# Editing a nanobody against a DUF1902 domain-containing protein

The target is a DUF1902 domain-containing protein from Bacillota.

Target sequence: MKKIKIFLDYQCCPLWAYDEEGELICNELIDELKNETEIEEILDDIQNTYDSLFVDNDIYFEYQGFENEEEKDAFLRKISRVIDLIQLKVGGIYIVENKVNV

Starting nanobody, numbered sequentially along the chain: QVQLVESGGGMVQPGGSLRLSCAASGFTIRKHILSWVRRAPGKGPEWVSTIFTIGNNEDYADSVKGRFTISRDNAKNTLYLQMNSLKPEDTALYYCAKLPGYRSLRPDYWGQGTQVTVSS

The predicted pose of the binder on its target:
Amino acid sequence: MKKIKIFLDYQCCPLWAYDEEGELICNELIDELKNETEIEEILDDIQNTYDSLFVDNDIYFEYQGFENEEEKDAFLRKISRVIDLIQLKVGGIYIVENKVNV
Amino acid sequence: QVQLVESGGGMVQPGGSLRLSCAASGFTIRKHILSWVRRAPGKGPEWVSTIFTIGNNEDYADSVKGRFTISRDNAKNTLYLQMNSLKPEDTALYYCAKLPGYRSLRPDYWGQGTQVTVSS
Repeated sequence: MKKIKIFLDYQCCPLWAYDEEGELICNELIDELKNETEIEEILDDIQNTYDSLFVDNDIYFEYQGFENEEEKDAFLRKISRVIDLIQLKVGGIYIVENKVNV
Repeated sequence: QVQLVESGGGMVQPGGSLRLSCAASGFTIRKHILSWVRRAPGKGPEWVSTIFTIGNNEDYADSVKGRFTISRDNAKNTLYLQMNSLKPEDTALYYCAKLPGYRSLRPDYWGQGTQVTVSS
């Protein structure tokens, strides 16, 4: 089966798709999900929230993280939510893995 | 101008090890997604490994997982691939590649490659 990994990197979609040979093939909303507005909105929100945890200017590039555990926990629940939604829609085609580490 | 220069290839027996280097200039590797890609004789490009911008987040093709380790030295602006337990099927020309990241996994820059040959 094909694989989806959910993980974070700066200015990247959290969704990473792999083929049956394990080759990374895209970092965007896959065609099977392109009409799933709720999934798209949650993924965009996850990306925007994660990107906001960085300082990126001419002098510094650094990950600063969440300021408190409540914000971090809410973020992790949002990731769990979107993984559940993705699994419901494409779990027969893709193995879906949570690889988030914040 | 962006340049990537691979080195460290060579001839090695099965079970041996090599460490590839990719010296980058014209951009800061710390801020970019970088990959190793290989091309075996008569075959198309095959993704090997990717190192992401944050922390120790790396990914590997199933065929090399557990044997290869991607890393970088931001002070030297250099990407590495440590290859252990080498097999004849690892024989290929190895390229490092800079990915644009967003919406595309096609490299926007890559080097000339360094040859790895695994044979007895």

All structures and binding effects here come from computation rather than experiment.

## The binder surface facing target Asp9 and Trp16

The mutant Ile33Ala + Arg106Gly is more likely to bind than the starting nanobody, by the model, and becomes the working design. In CDR1, Ile33 only grazes target Asp9, Cys12 and Trp16, and alanine still brushes the first two. Position 106 in CDR3 has no lasting partner before or after. Elsewhere, binder Glu46 settles against target Glu23 and binder Pro100 against target Leu24, while binder Leu105 leaves target Leu24, Ile25 and Cys26. The benefit may come from this rearrangement, though neither edit can be credited alone.

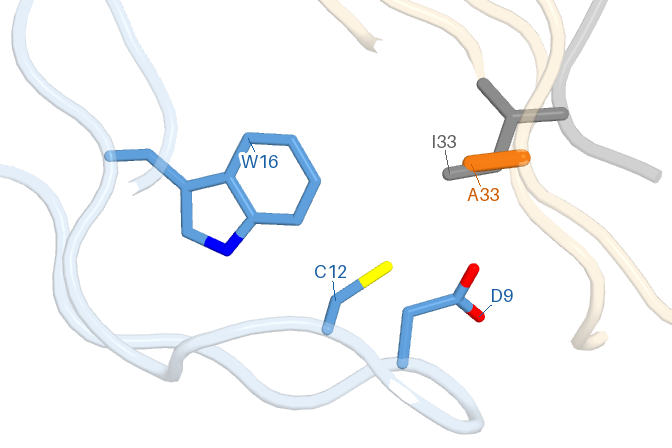
Ile33Ala, with the old side chain in gray, the new one in orange, and target Asp9, Cys12 and Trp16 in blue. These views use one predicted model apiece and draw its polar contacts as dashes; the discussion ignores those that don't recur across predictions.

Ala33Val + Phe52Val makes binding less likely in the model. Val33 gains packing against target Asp9 and Trp16. In CDR2, however, the ring of Phe52 covers target Phe7, Asp9 and Trp16, whereas valine reaches only Asp9. The new contacts of binder Glu46 and Pro100 also disappear. These losses probably outweigh the gains, which include a salt bridge from binder Arg103 to target Glu40.

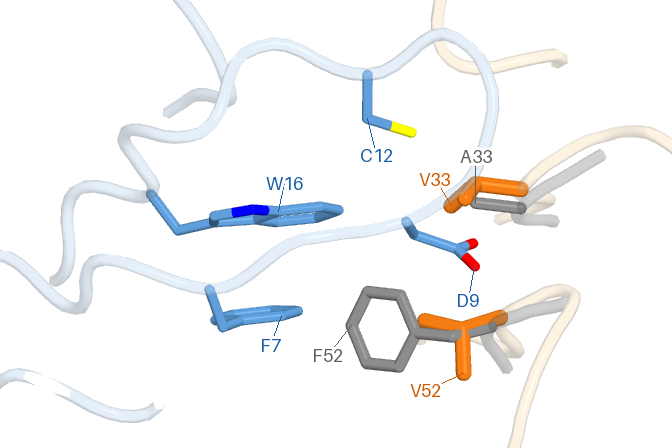
Ala33Val + Phe52Val beside target Phe7, Asp9, Cys12 and Trp16.

The model rates Thr50Trp + Arg103Ile less likely to bind than the working design. Thr50 in CDR2 skims target Leu24, and tryptophan instead rests against target Trp16. Neither residue at binder position 103 holds the target steadily here, so the contacts do not explain the decline.

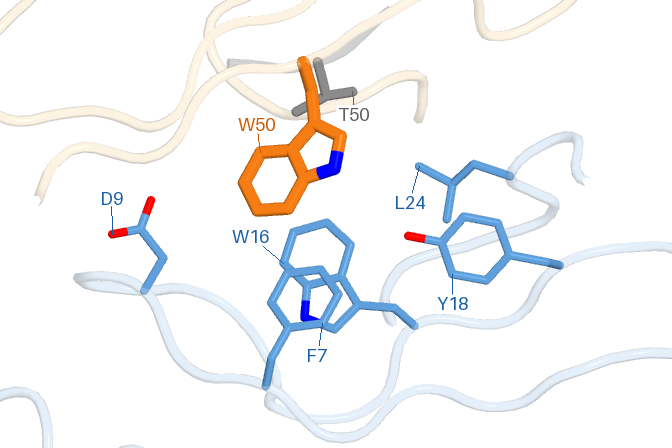
Thr50Trp among target Phe7, Asp9, Trp16, Tyr18 and Leu24.

## The polar contacts of CDR1 and CDR2

With Lys31Asn + Asp59Met, predicted binding becomes far less likely. In the working design, Lys31 forms a salt bridge with target Asp56 and lies against target Phe61, while Asp59 forms a salt bridge with target Lys5 and a hydrogen bond to target Tyr18. The mutant cannot be placed reliably, so its contacts are unknown. Removing both complementary charges is a plausible cause.

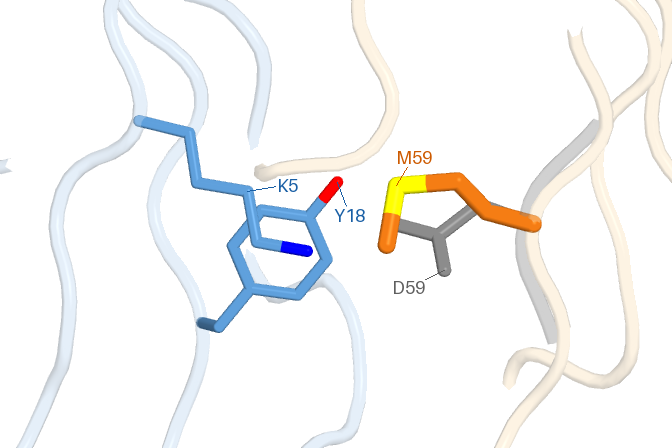
Asp59Met near target Lys5 and Tyr18, with the mutant laid onto the earlier design's pose.

Thr53Asn + Asn57Ile is less likely to bind, by the model. Binder Thr53 hydrogen-bonds to target Asp9 through both backbone and side chain, and sits against Asp9 and target Tyr10. Binder Asn57 has no regular partner. No dependable complex emerges, but asparagine may fit position 53 less well than the compact, branched threonine.

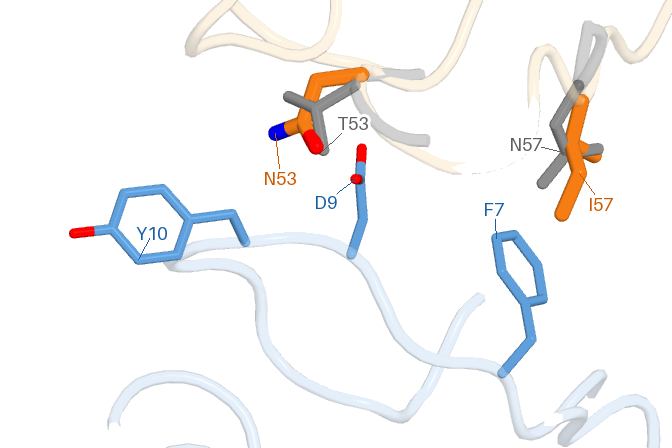
Thr53Asn + Asn57Ile with target Phe7, Asp9 and Tyr10.

Thr53Ile + Asp59Tyr comes out far less likely to bind in the prediction. Isoleucine replaces the hydroxyl that bonds to target Asp9 with a bulkier hydrocarbon group, and tyrosine removes the charge facing target Lys5. The mutant's position on the target is uncertain, and either edit could be responsible.

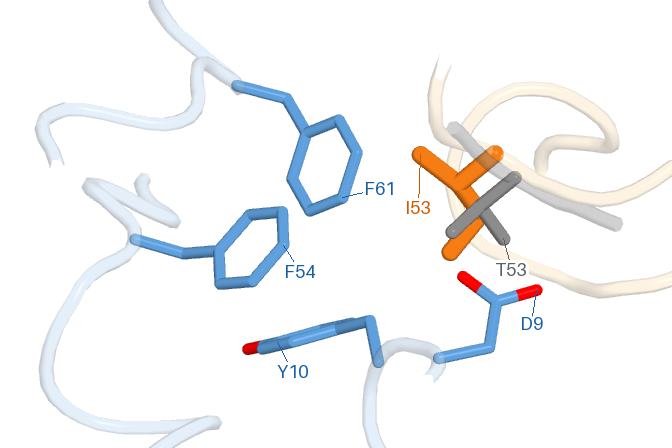
Thr53Ile beside target Asp9, Tyr10, Phe54 and Phe61.

Arg30Asp + Ile54Arg leaves the modelled likelihood of binding about the same and is not kept. Arg30 lies along target Phe61 and hydrogen-bonds to its backbone, while the shorter aspartate hardly reaches it. At position 54, arginine exchanges isoleucine's contact with target Phe54 for packing against target Tyr63 and hydrogen bonds to target Tyr50 and the backbone of target Asn101. The gain in one loop may offset the loss in the other.

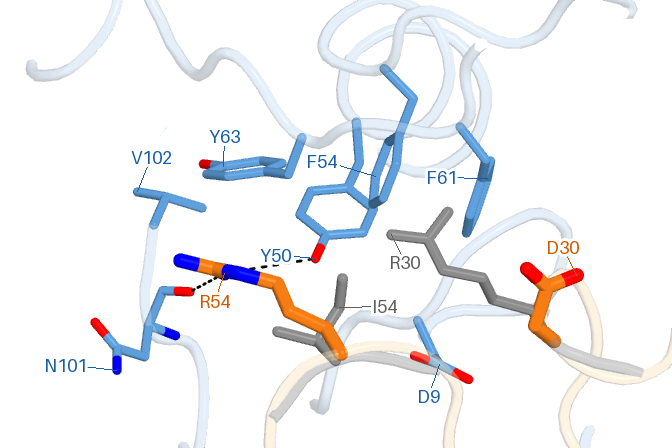
Arg30Asp + Ile54Arg with target residues including Tyr50, Phe54, Phe61, Tyr63 and Asn101.

For Arg30Val + Asp59Ile, the model finds binding less likely. Neither hydrocarbon side chain can reproduce the original polar links, from Arg30 to the backbone of target Phe61 and from Asp59 to target Lys5 and Tyr18. This may account for the result, though there is no trustworthy structure to check.

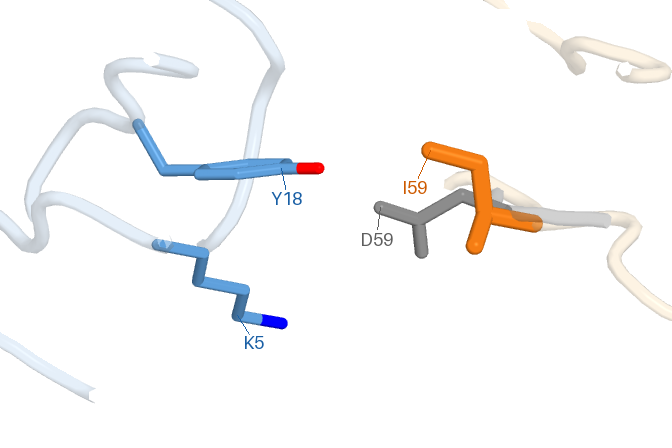
Asp59Ile facing target Lys5 and Tyr18.

Thr53Ile + Ser104Gly is predicted to be far less likely to bind, and its placement is unresolved. Binder Asp59 is intact this time, and binder Ser104 has no stable contact to lose. Suspicion falls on isoleucine crowding target Asp9 and Tyr10, although glycine could also loosen CDR3.

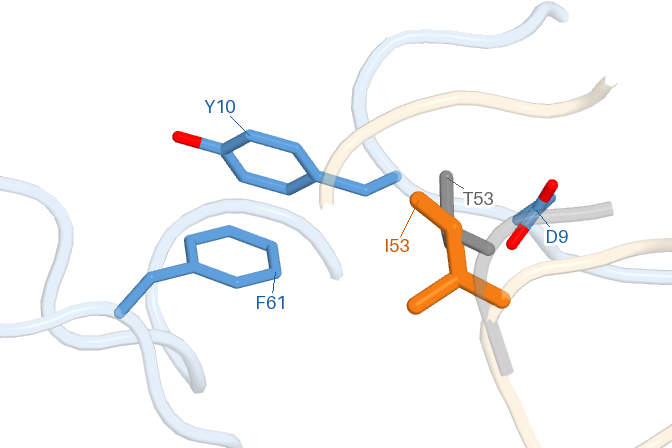
Thr53Ile with target Asp9, Tyr10 and Phe61.

Lys31Val + Ala33Tyr makes binding far less likely, by the model. Valine cannot form the salt bridge to target Asp56, and tyrosine puts a large ring where alanine just brushes target Asp9 and Cys12. Lost charge and crowding are both reasonable guesses, since the model settles on no convincing complex.

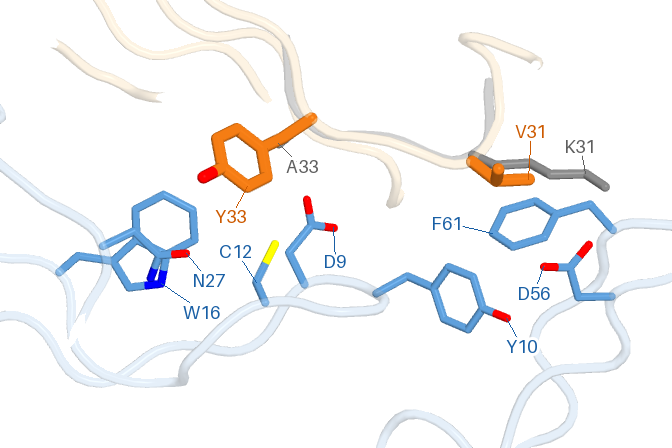
Lys31Val + Ala33Tyr amid target Asp9, Tyr10, Cys12, Trp16, Asn27, Asp56 and Phe61.

## The target's aromatic side chains and their neighbours

Thr50Met + Gly101Val is about as likely to bind as the working design in the model, and is set aside. Methionine extends threonine's faint contact with target Leu24 into packing against both Leu24 and target Trp16. Val101 lightly touches target Leu24, as glycine does, and also target Ile25. As with tryptophan, added packing at position 50 comes with no evident net benefit.

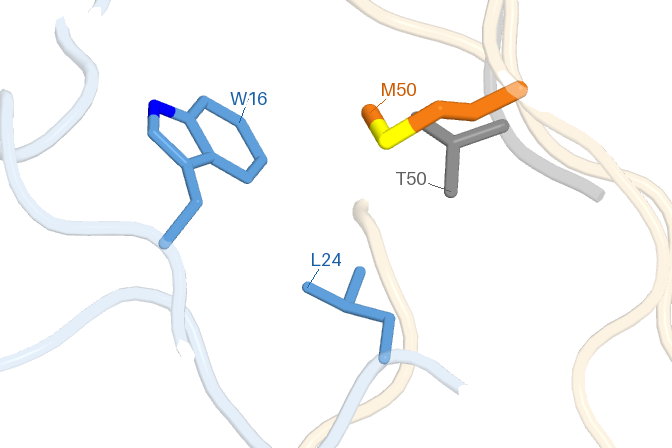
Thr50Met next to target Trp16 and Leu24.

Thr53Val + Leu99Arg is more likely to bind, by the model, and both edits join the working design. Valine gives up the side-chain hydrogen bond to target Asp9 but keeps the backbone one, still sits against target Asp9 and Tyr10, and adds target Phe61. Because valine nearly matches threonine in shape, the comparison with asparagine and isoleucine suggests that fit matters more here than the hydroxyl. Binder Pro100 loses its contact with target Leu24. Position 99 in CDR3 has no consistent partner with either residue, but arginine could contribute indirectly, perhaps by complementing this acidic target.

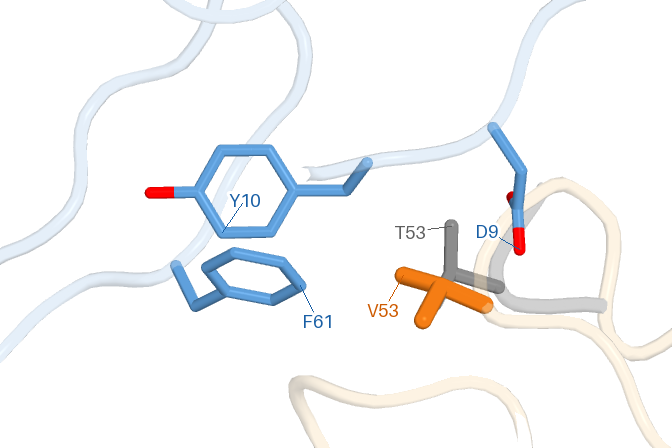
Thr53Val beside target Asp9, Tyr10 and Phe61.

Compared with this working design, Arg30Thr + Lys31His is predicted to be less likely to bind. Thr30 loses the hydrogen bond to the backbone of target Phe61 and most of the contact with that residue. His31 still lies against Phe61, but offers target Asp56 a hydrogen bond in place of a salt bridge. Long, positive side chains seem better suited to this patch.

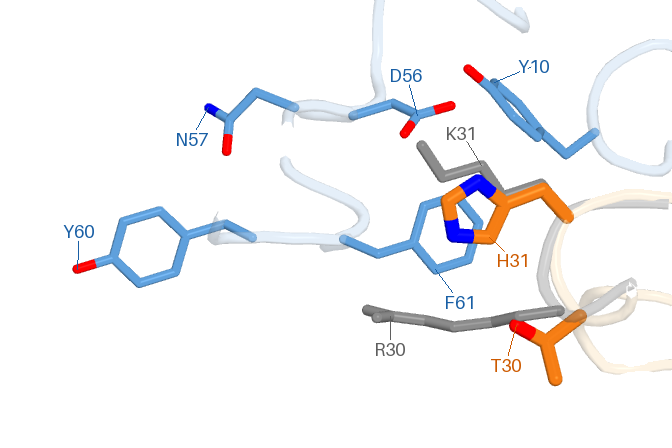
Arg30Thr + Lys31His near target Tyr10, Asp56, Asn57, Tyr60 and Phe61.

Ile54Met + Tyr102Leu makes binding more likely in the model, and both edits are carried forward. Met54 preserves the backbone hydrogen bond to target Asp9 and the packing against target Phe54, and its longer, flexible chain also reaches target Tyr63. In CDR3, Leu102 loses tyrosine's hydrogen bond to target Asp19 and its packing against target Leu24 and Ile25, but retains backbone-to-backbone hydrogen bonds with the latter pair. Methionine's reach is the visible gain, although the edits are not tested separately.

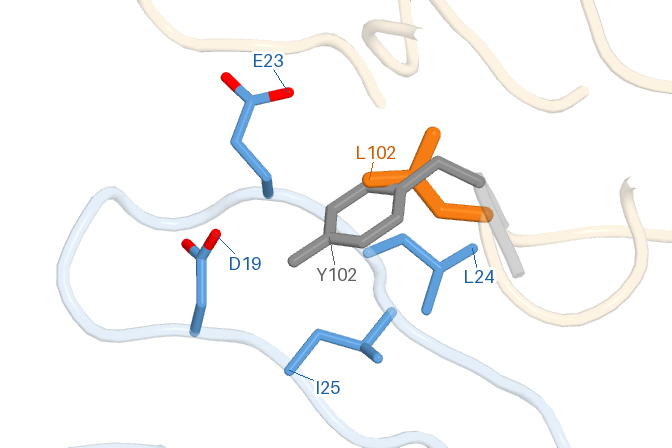
Tyr102Leu alongside target Asp19, Glu23, Leu24 and Ile25.

## CDR3 and the CDR1 contact with target Asp56

By the model, Arg103Gly + Ser104Gly is less likely to bind. In the current working design, Arg103 pairs its backbone with that of target Ile25, rests on target Cys26, and forms salt bridges with target Glu28 and Asp31. Ser104 has no persistent partner. Neither glycine engages the target, and binder Leu102 loses its backbone bonds too, suggesting that a more flexible loop without this charge lets go.

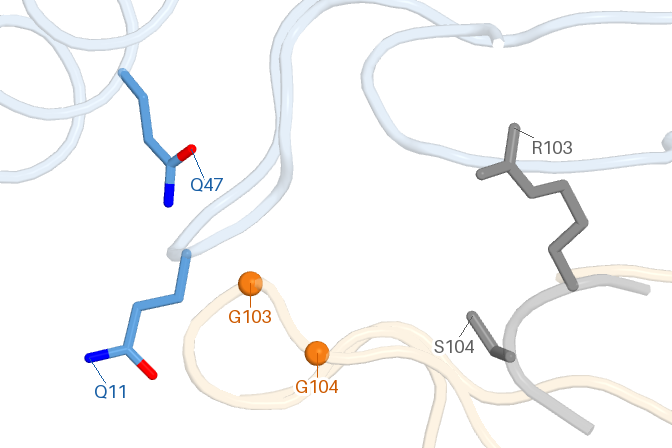
Arg103Gly + Ser104Gly with target Gln11 and Gln47, the old binder laid onto the new pose.

Lys31Arg + Pro100Gly leaves the nanobody far less likely to bind, according to the model. Arginine keeps the salt bridge to target Asp56 and the contact with target Phe61, though not lysine's packing against Asp56. Glycine loses proline's packing against target Trp16 and Asn27. Further along, binder Leu102 loses its backbone bond to target Leu24, and binder Arg103 parts from target Cys26 and Glu28. Proline's rigid ring may therefore hold CDR3 in position.

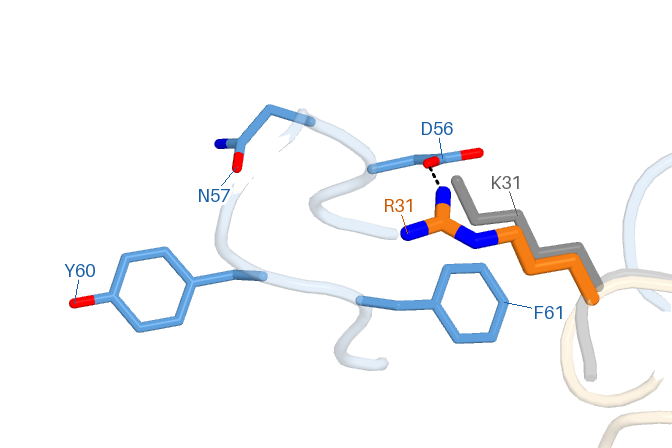
Lys31Arg near target Asp56, Asn57, Tyr60 and Phe61.

Lys31Arg + Ser104Gly is less likely to bind in the prediction. Arg31 again keeps the salt bridge and the target Phe61 contact while losing packing against target Asp56, and here it hydrogen-bonds to the backbone of target Asn57. Binder Trp47 gains a backbone hydrogen bond to target Glu23, and binder Arg103 gains packing against target Glu28, so the contacts do not readily explain the decline. The steeper fall in the previous mutant, which shares Lys31Arg, suggests that Pro100Gly costs more than Ser104Gly.

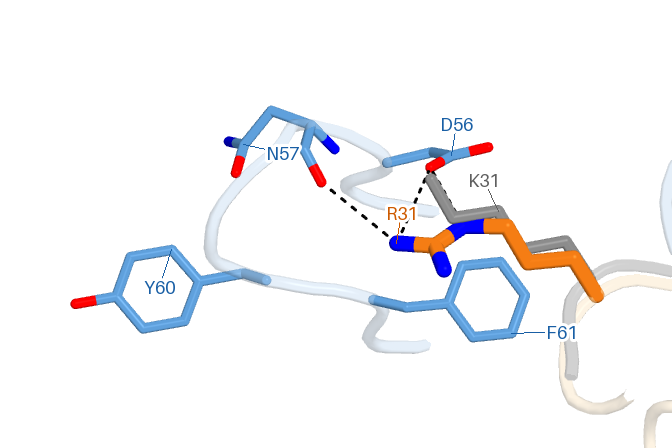
Lys31Arg in this mutant, with target Asp56, Asn57, Tyr60 and Phe61.

## The whole interface

The best design is Ile33Ala + Thr53Val + Ile54Met + Leu99Arg + Tyr102Leu + Arg106Gly. By the model, it is far more likely to bind than the starting nanobody, and its interface is predicted with moderate confidence.

Final sequence: QVQLVESGGGMVQPGGSLRLSCAASGFTIRKHALSWVRRAPGKGPEWVSTIFVMGNNEDYADSVKGRFTISRDNAKNTLYLQMNSLKPEDTALYYCAKRPGLRSLGPDYWGQGTQVTVSS

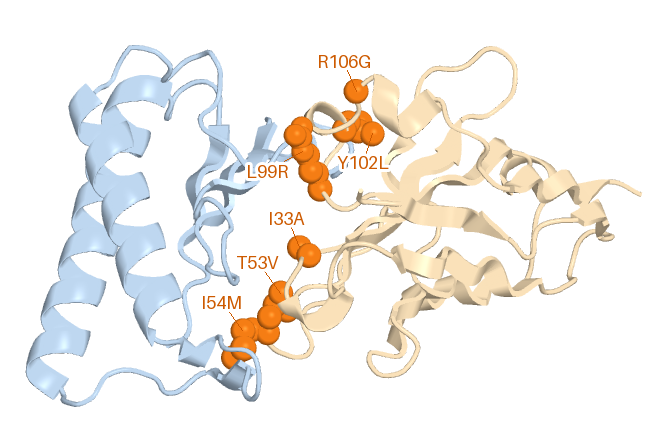
The final complex, with the target in pale blue, the binder in pale orange, and side chains that differ from the start as orange spheres.

In CDR1, the predictions favor long, positive side chains, with Arg30 against target Phe61 and Lys31 paired with target Asp56, and a small residue at 33. In CDR2, they favor an aromatic ring at 52 over target Phe7 and Trp16, a compact valine at 53 beside target Asp9, a long side chain at 54 reaching target Tyr63, and aspartate at 59 bonding to target Tyr18. Framework Trp47, never edited, covers target Glu23 and Leu24. In CDR3, they favor rigid Pro100, backbone pairing from positions 102 and 103 to target Leu24 and Ile25, and Arg103 facing target Glu28 and Asp31.

The predictions disfavor mutants that remove the charge at binder position 31 or 59, shrink Phe52, put isoleucine or asparagine at 53, or introduce glycine at 100, 103 or 104. Because every mutant pairs two edits, each of these single-position preferences remains an inference.